The target was the SMI1/KNR4 family protein of Streptomyces fructofermentans.

Target sequence: MAPEFGEREPVDWSWLQAGWGVAGFPSDYVEFMSRYGSGGIEDSLYIVPPSVPGDPDEGGMVYVTENANGLVGSEPFSVLAWGVTIAGDILCWKVGHSDPDQWTVSVWKRNDLTSPWLDFDCGLSGFLVGMFLCEYATCPLSDETVWGCSAPKFLSDAYIRRCEEEGVLPWTGEPDPYAGRSIDGYS

Starting minibinder sequence: MSRSLFLAKEFIDEGLVPKKEAILLMMDNINAQIERIEKSDVSDEKRARAIALRYDMLDFLAEKYRKEQ

Predicted complex (target, then binder):
Amino acid sequence: MAPEFGEREPVDWSWLQAGWGVAGFPSDYVEFMSRYGSGGIEDSLYIVPPSVPGDPDEGGMVYVTENANGLVGSEPFSVLAWGVTIAGDILCWKVGHSDPDQWTVSVWKRNDLTSPWLDFDCGLSGFLVGMFLCEYATCPLSDETVWGCSAPKFLSDAYIRRCEEEGVLPWTGEPDPYAGRSIDGYS
Amino acid sequence: MSRSLFLAKEFIDEGLVPKKEAILLMMDNINAQIERIEKSDVSDEKRARAIALRYDMLDFLAEKYRKEQ
């Protein structure tokens, strides 16, 4: 992914650790956030902004994690969400190991009627590489946009926000036909 | 939050009821995605699946729009 469209965002990892009650976060995720920040891959798979329980967020880590754990139900494990797709797939880690670099990816595939939770023996970066290189038997996401994508494009949330403020569609660079339109309760 | 991320939020929280104007904007965003996919150089099979998914998303949003009334 091209780093010039990412925006480094300072993250208070100690505060996040305390808020979630964990010893840390996976090192590949920490590196991703330091280099790219939160944002979207190919306008399909979005890496959500980190947040802590008790703080309001709008579609960030807390919001998505709460929805994901509702789907886990009463099972003896829990998940911590790091991403979503525009089709409603949810990308998580199974959190239980004291070493966060041992957390593995688990995906809730929205349109899988038989076994919606799919587990992978890898972290976030390994999962993304597997998506780009089609390393799984079938695409594990309902939105297949990033599946086998040879030149994936990442845009940070900050970059997308600036494009919207400037009246530009972030994913095409074309003028936004709805620029200057305000929709109450849409953010 | 981008229009696409707003869309993702609506699919993961099916009980959420956005304002009608927001629903229409999300549907316009999906129609723009369909246009881009129709012009993409992916395989015919992948293109067809990607478009079918977007029509399913439009059906979901149309139902939300009717319920908002």
């Amino acid at each position: 992914m091209a780093p010039e469209f990412g925006e480094r965002e300072p993250v208070d990892w100690s505060w996040l650790q305390a808020g979630w009650g964990v010893a840390g976060f996976p090192s590949d995720y920490v590196e991703f956030m330091s280099r790219y920040g939160s944002g979207g891959i190919e306008d399909s798979l979005y890496i959500v902004p980190p947040s802590v329980p008790g703080d309001p967020d709008e579609g960030g880590m807390v919001y998505v994690t709460e929805n994901a754990n509702g789907l886990v139900g009463s099972e003896p494990f829990s998940v911590l969400a790091w991403g979503v797709t525009i089709a409603g797939d949810i990308l998580c880690w199974k959190v239980g190991h004291s070493d966060p670099d041992q957390w593995t990816v688990s995906v809730w595939k929205r349109n899988d009627l038989t076994s919606p939770w799919l587990d992978f023996d890898c972290g976030l970066s390994g999962f993304l590489v597997g998506m780009f290189l089609c390393e799984y038997a079938t695409c594990p996401l309902s939105d297949e946009t990033v599946w086998g994508c040879s030149a994936p494009k990442f845009l940070s949330d900050a970059y997308i926000r600036r494009c919207e403020e400037e009246g530009v569609l972030p994913w095409t660079g074309e003028p936004d036909p709805y620029a200057g339109r305000s929709i109450d309760g849409y953010s | 939050m981008s229009r696409s991320l707003f869309l993702a939020k609506e699919f993961i929280d099916e009980g959420l009821v956005p304002k009608k104007e927001a629903i229409l904007l999300m549907m316009d965003n999906i129609n723009a995605q369909i246009e881009r996919i129709e012009k993409s150089d992916v395989s015919d099979e992948k293109r067809a699946r990607a478009i079918a998914l977007r029509y399913d998303m439009l059906d979901f949003l149309a139902e939300k729009y009717r319920k908002e009334q």

All structures and changes in binding described here were computed predictions, not measurements.

## Variant 1: p.Ala22Asp + p.Ala50Leu

In the starting design, which served as the first baseline, binder Ala22 in helix 2 only grazed target Ile183, and binder Ala50 in helix 3 had no consistent target contact. Together, the substitutions greatly increased the binder's predicted affinity, and the variant became the baseline.

Asp22 packed against target Ile183 and hydrogen-bonded to the backbone of Gly185, while Leu50 lay against target Glu144. Binder Lys19 gained a salt bridge to target Asp184, and binder Met57 lost contact with target Ile86. The longer side chains probably reached target loops that alanine could hardly engage, although their contributions were not separated.

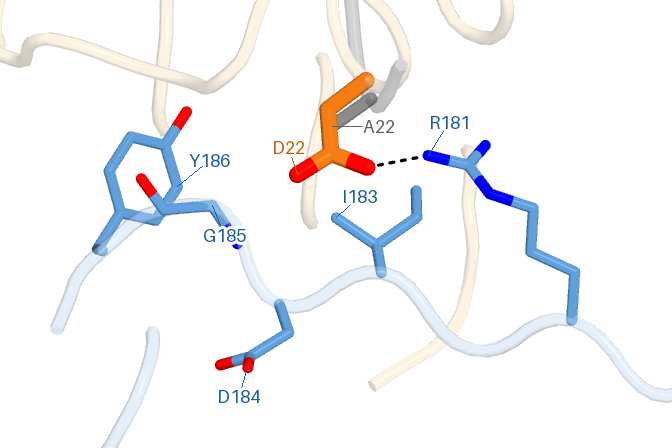
The p.Ala22Asp site, with the old side chain in gray, the new one in orange and target residues Arg181, Ile183, Asp184, Gly185 and Tyr186 in blue. Throughout, dashed lines are the polar contacts of just the one model drawn; the description keeps to bonds found in a majority of the models.

## Variant 2: p.Leu53Val

Binder Leu53, in helix 3, rested against target Ala87 and Asp143. Relative to the baseline, p.Leu53Val seemed to leave predicted complex formation essentially unaffected, and it was not retained.

Val53 touched target Ser142 instead. Binder Met57 regained target Ile86 as binder Ala8 lost it, and the salt bridge from binder Arg36 to target Asp43 disappeared. Local repacking apparently accommodated the shorter hydrophobic side chain without net benefit.

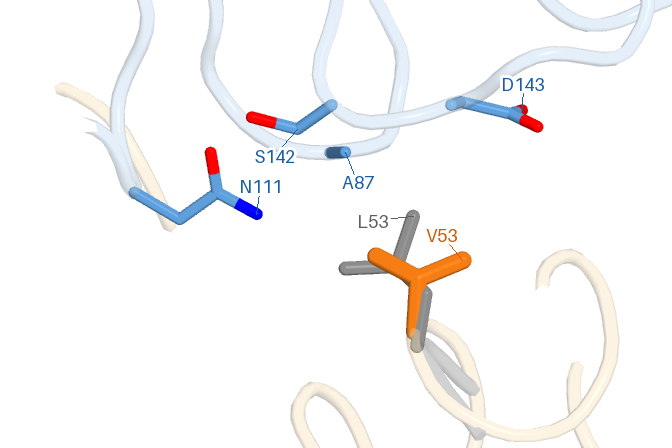
The p.Leu53Val site with target Ala87, Asn111, Ser142 and Asp143.

## Variant 3: p.Phe6Met

The ring of binder Phe6, in helix 1, contacted target Ile183, Gly185 and Tyr186. The prediction classed p.Phe6Met as affinity-neutral, and the baseline stood.

Met6 kept target Ile183 and Tyr186 but not Gly185, and binder Ala8 lost its contact with target Ile86. Flexible, nonpolar methionine probably covered enough of this hydrophobic patch to stand in for the aromatic ring.

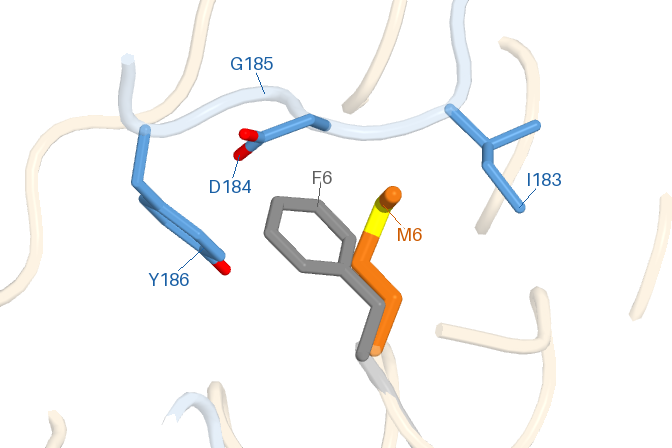
The p.Phe6Met substitution beside target Ile183, Asp184, Gly185 and Tyr186.

## Variant 4: p.Lys9Arg + p.Glu68Ala

Binder Lys9, in helix 1, lay against target Tyr63 and Tyr186, whereas Glu68, near the binder's C-terminus, made no lasting target contact. When the binder was altered at both positions, its modelled grip on the target tightened, and both substitutions were carried forward.

Arg9 retained both tyrosines, added packing against target Glu58 and Gly59, and hydrogen-bonded to the Glu58 backbone. Ala68 remained out of contact. Elsewhere, binder Met1 reached target Gly59, binder Arg3 bonded to the backbone of target Arg181, and binder Ile12 exchanged target Tyr63 for Val84. The reach and hydrogen-bond donors of arginine offered a plausible explanation, but an indirect effect of p.Glu68Ala could not be excluded.

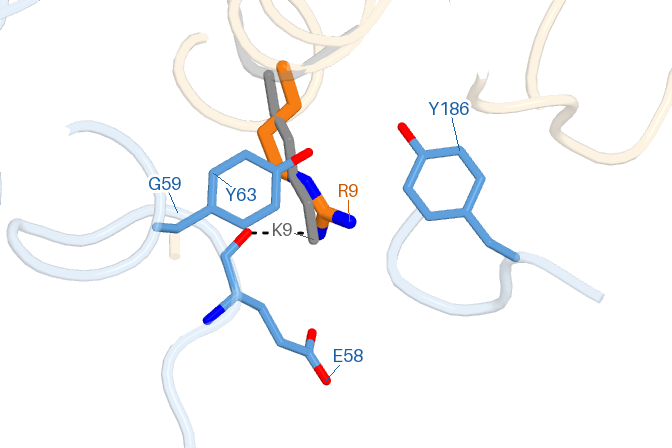
The p.Lys9Arg site with target Glu58, Gly59, Tyr63 and Tyr186.

## Variant 5: p.Asn29His

Binder Asn29, in helix 2, had no stable partner on the target. The change to histidine increased the binder's predicted affinity and was incorporated into the baseline.

His29 formed a hydrogen bond to target Asp43, and binder Gln33, one helical turn away, now bonded to both the side chain and the backbone of that aspartate. Binder Arg36 gained contact with target Thr172, while binder Leu25 lost target Arg181. The imidazole probably reached a carboxylate that asparagine did not, helping to organize a small polar network around it.

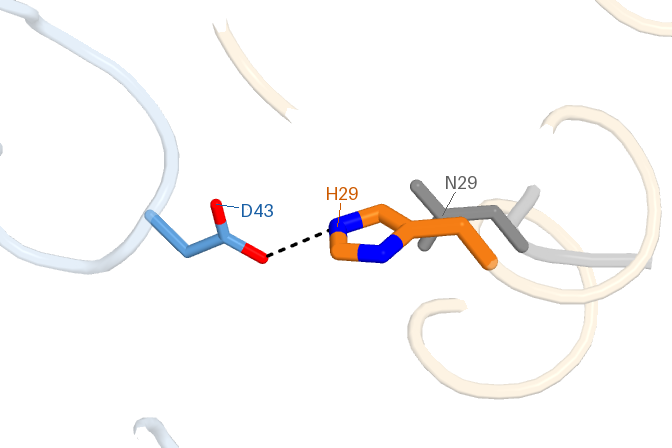
The p.Asn29His substitution beside target Asp43.

## Variant 6: p.Ala8Leu

The methyl group of binder Ala8, in helix 1, sat against target Val84 and Ile86. Compared with the baseline, p.Ala8Leu appeared to disfavor complex formation in the model, and it was discarded.

Leu8 touched target Tyr46 and Thr85 as well as the original partners. However, binder Met1, Leu5 and Phe11 lost their packing against target Gly59, Pro49 and Arg110, respectively. The larger side chain probably overfilled a snug site and shifted helix 1, so that additional local contacts came at the expense of fit along the helix.

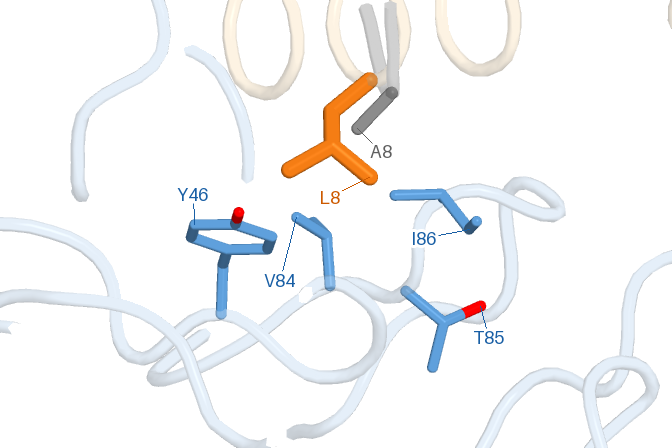
The p.Ala8Leu site with target Tyr46, Val84, Thr85 and Ile86.

## Variant 7: p.Met26Phe

Binder Met26, in helix 2, was in contact with target Ile183. Its replacement by phenylalanine was predicted to be affinity-enhancing, and this variant became the baseline.

Phe26 had the same partner. Binder Arg3 and Leu7 gained packing against target Tyr178 and Ile86, respectively, while the links from binder Arg3, Ala8 and Arg36 to target Arg181, Val84 and Asp43 were lost. A broad, rigid ring may have covered the isoleucine better than methionine did, although the contacts alone did not explain the gain.

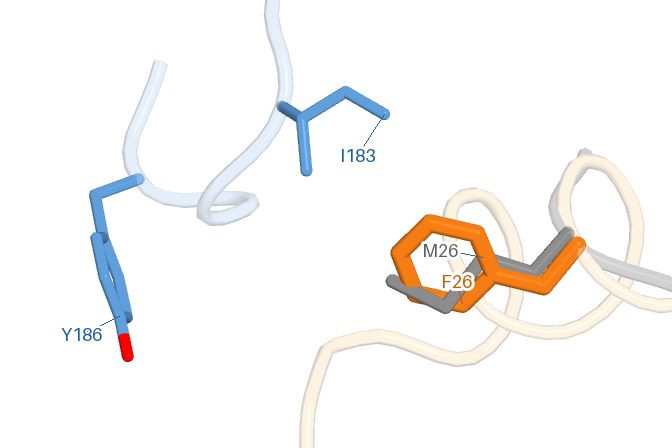
The p.Met26Phe substitution beside target Ile183 and Tyr186.

## Variant 8: p.Arg3Glu + p.Phe11His

In helix 1, binder Arg3 formed a salt bridge with target Asp176, bonded to the Tyr178 backbone and lay against Tyr178 and Ile183. Binder Phe11 packed against target Ala87 and Arg110, and its backbone bonded to Arg110. With both substitutions, the binder's predicted grip loosened sharply, and neither was kept.

Glu3 retained only target Ile183. His11 kept target Ala87 and the bond to Arg110, touched Gly88 and bonded to the Ile86 backbone, but no longer packed against Arg110. Binder Met1, Ser4 and Leu5 also lost contacts. Charge reversal near target Asp176 was a likely cost, as was the smaller, more polar ring at position 11, but neither was tested alone.

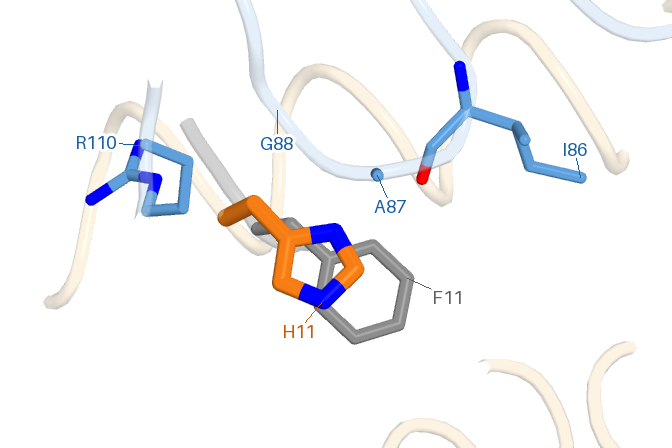
The p.Phe11His site with target Ile86, Ala87, Gly88 and Arg110.

## Variant 9: p.Ser4Ala

Binder Ser4, in helix 1, hydrogen-bonded to target Asp43 and Tyr46 and also packed against the tyrosine. The change to alanine did not appreciably alter predicted affinity, so serine stayed in the baseline.

Ala4 preserved the packing but neither hydrogen bond. Binder Arg36 recovered its salt bridge to target Asp43, and binder Asp22 lost its bond to the backbone of target Asp184. The hydroxyl therefore seemed dispensable, perhaps because Asp43 found another partner.

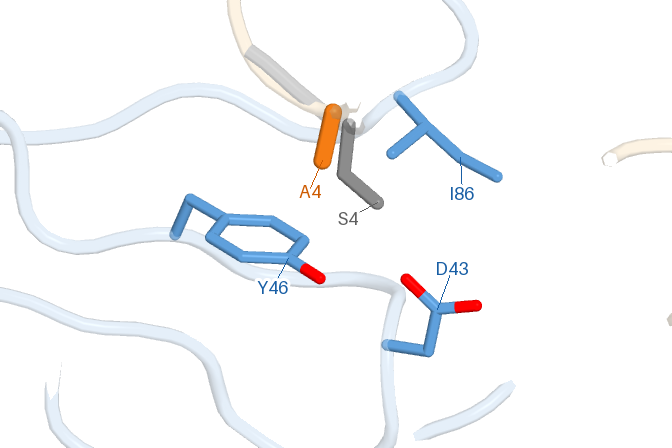
The p.Ser4Ala substitution beside target Asp43, Tyr46 and Ile86.

## Variant 10: p.Lys46Arg

Binder Lys46, in helix 3, lay along target Glu144 and hydrogen-bonded to the backbones of Glu144 and Trp147. Relative to the baseline, p.Lys46Arg seemed to make little difference to computed complex formation and was not adopted.

Arg46 kept the packing and the bond to target Trp147, but exchanged the Glu144 backbone bond for a salt bridge. Binder Asp22 again lost its bond to target Asp184. One polar interaction had probably replaced another of similar value.

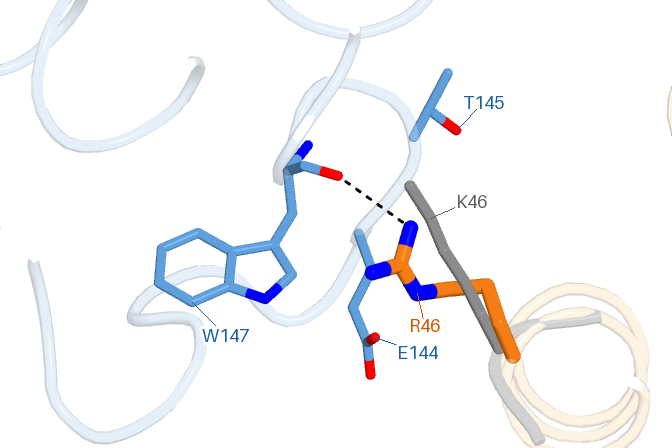
The p.Lys46Arg site with target Glu144, Thr145 and Trp147.

## Variant 11: p.Ser4Leu

Binder Ser4, the hydrogen-bonding partner of target Asp43 and Tyr46, was next replaced by leucine. The prediction classed this substitution as affinity-reducing, and the baseline was unchanged.

Leu4 packed against target Tyr46 without either hydrogen bond. Binder Arg3 acquired contacts with target Glu164 and Arg181, binder Ala8 regained target Val84, and binder Asp22 lost target Asp184. Because alanine had shed the same hydrogen bonds without penalty, the bulk of leucine was the more likely cause.

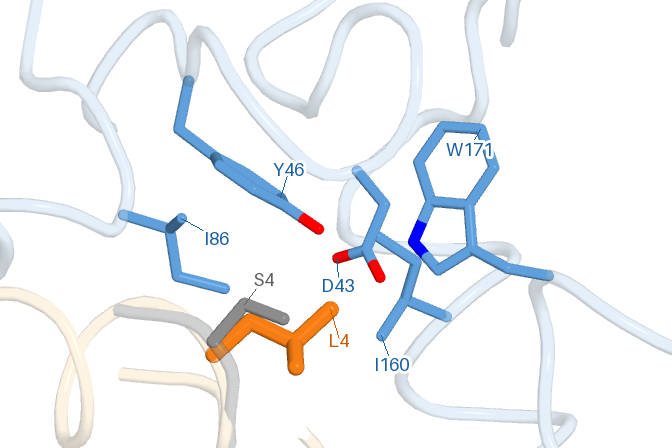
The p.Ser4Leu substitution amid target Asp43, Tyr46, Ile86, Ile160 and Trp171.

## Variant 12: p.Gly15Lys + p.Phe26Met

Binder Gly15, in the loop after helix 1, had no regular contact with the target, while binder Phe26 rested on target Ile183. Altering both loosened the binder's modelled grip, and the pair was dropped.

Lys15 found no partner, and Met26 still touched target Ile183. Binder Arg3 traded its packing against target Tyr178 for a bond to the Arg181 backbone, and binder Asp22 lost its bond to target Asp184. The result agreed with the advantage of phenylalanine in variant 7, although losing glycine may also have strained the loop.

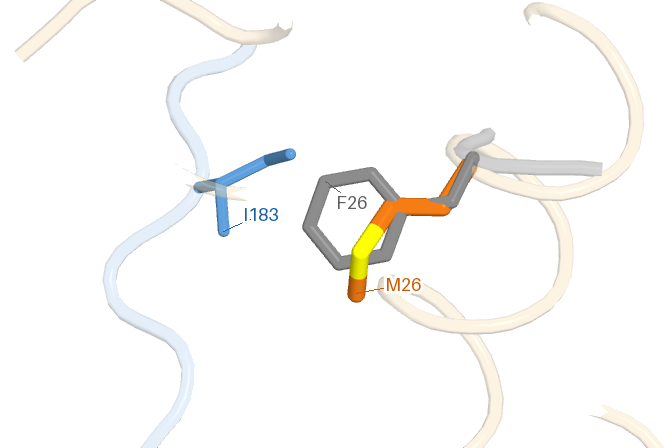
The p.Phe26Met site with target Ile183.

## Variant 13: p.Glu21Tyr + p.Arg54Gln

Binder Glu21, in helix 2, bonded through its backbone to target Arg181. Binder Arg54, in helix 3, formed a salt bridge with target Asp143 and a hydrogen bond with Thr145. The combined change greatly decreased predicted affinity and was rejected.

The model could not place the binder reliably, so no new contacts could be assigned. Neutral glutamine could not have kept the salt bridge, which was a plausible cause, but the tyrosine may also have contributed.

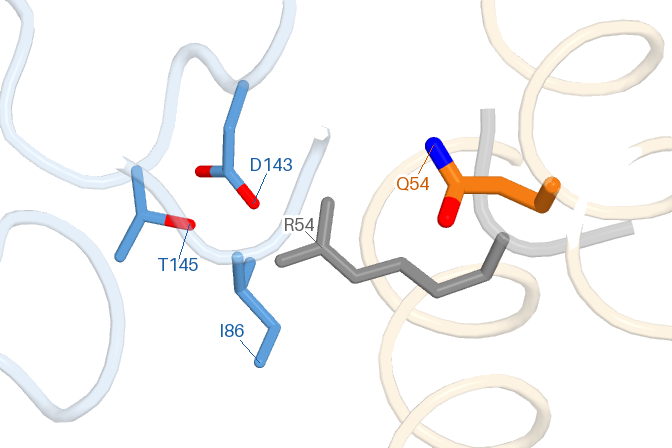
The p.Arg54Gln site with target Ile86, Asp143 and Thr145.

## Variant 14: p.Asp22Ser + p.Leu53Glu

In the baseline, binder Asp22 made a salt bridge with target Arg181, touched Ile183 and bonded to the Asp184 backbone. Binder Leu53 lay against target Ala87 and Asp143. The two substitutions appeared to strongly disfavor predicted complex formation and were not carried forward.

No dependable binding arrangement emerged. Serine presumably gave up the salt bridge, while glutamate would have put a negative charge beside target Asp143, at a position where nonpolar valine had been tolerated. Either effect could have dominated.

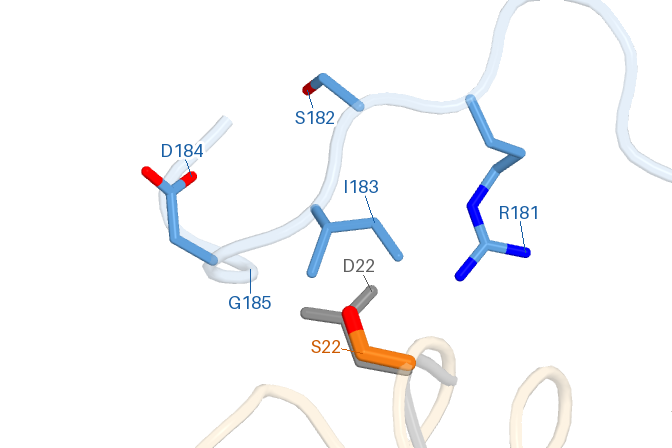
The p.Asp22Ser site, with the variant superimposed on the baseline pose, beside target Arg181, Ser182, Ile183, Asp184 and Gly185.

## Variant 15: p.Phe6Val + p.Arg54Gly

Binder Phe6 contacted target Ile183, and binder Arg54 engaged target Asp143 and Thr145. The pair of substitutions was predicted to be strongly affinity-reducing, and the baseline stood.

The binder's position was too uncertain for contacts to be read. Glycine removed the charged side chain and may have destabilized helix 3, while valine may have been too short to cover target Ile183 as phenylalanine and methionine had.

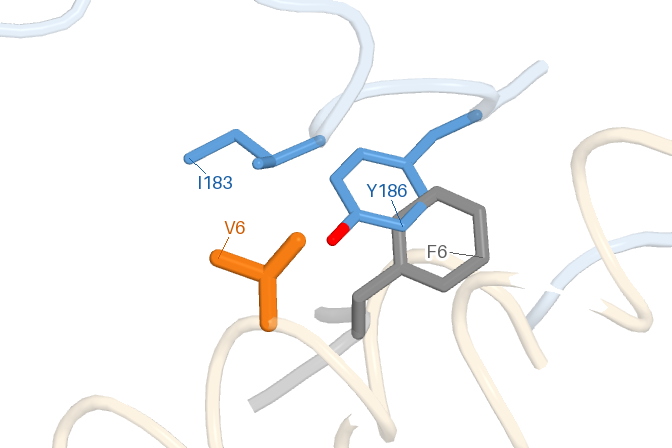
The p.Phe6Val site with target Ile183 and Tyr186.

## Variant 16: p.Ser4Glu + p.Arg54Glu

Binder Ser4 bonded to target Asp43 and Tyr46, and binder Arg54 to target Asp143 and Thr145. With glutamate at both positions, the binder's computed grip was greatly loosened, and the variant was discarded.

Again, the model settled on no credible complex. Each glutamate would have faced a target aspartate, making repulsion likely, and Glu4 also added bulk where leucine had been disfavored. Every variant lacking Arg54 had fared far worse, but each carried a second substitution, so its importance remained an inference.

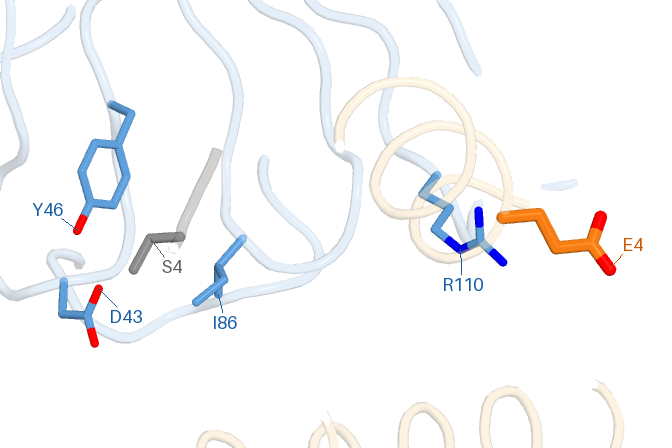
The p.Ser4Glu site, with the variant superimposed on the baseline pose, beside target Asp43, Tyr46, Ile86 and Arg110.

## Variant 17: p.Lys46Leu

Binder Lys46 packed against target Glu144 and donated hydrogen bonds to the Glu144 and Trp147 backbones. The change to leucine left predicted affinity about the same and was not retained.

Leu46 kept only the packing against target Glu144. Since lysine, arginine and leucine performed alike, the polar bonds at this position probably contributed little net stabilization.

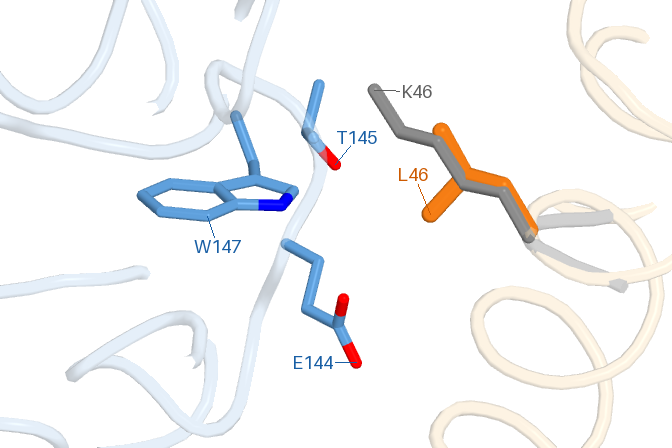
The p.Lys46Leu substitution beside target Glu144, Thr145 and Trp147.

## Final design

The best design overall was variant 7, which carried p.Lys9Arg + p.Ala22Asp + p.Met26Phe + p.Asn29His + p.Ala50Leu + p.Glu68Ala. It was predicted to bind far better than the starting design, and its interface was modelled with confidence.

Final sequence: MSRSLFLAREFIDEGLVPKKEDILLFMDHINAQIERIEKSDVSDEKRARLIALRYDMLDFLAEKYRKAQ

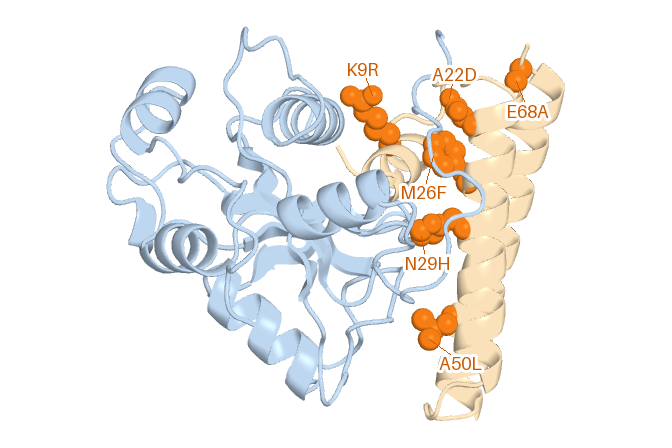
The final complex, with the target in pale blue, the binder in pale orange and the side chains that differ from the start as orange spheres.

## Features favored by the predictions

Along binder helix 1, the predictions favored small residues at the close-fitting positions: serine or alanine at 4, against target Tyr46, and alanine at 8, against target Ile86. Binder Phe11 and Ile12 supplied hydrophobic packing around target Val84, Ala87 and Ile90. Target Ile183 was best covered by binder Phe26, together with phenylalanine or methionine at position 6.

The favored polar residues complemented the target's charged loops, with binder Arg3 opposite target Asp176, His29 opposite Asp43, Arg54 opposite Asp143 and Asp22 opposite Arg181. Of these, only His29 was tested alone, and support for binder Arg9 and Leu50 likewise came from paired substitutions. Binder position 46 accepted lysine, arginine or leucine, and position 53 leucine or valine.

The predictions argued against bulk at binder positions 4 and 8. On the less direct evidence of paired substitutions, they also argued against removing Arg54 and against acidic side chains at positions 3, 4, 53 and 54, each of which faced a target aspartate.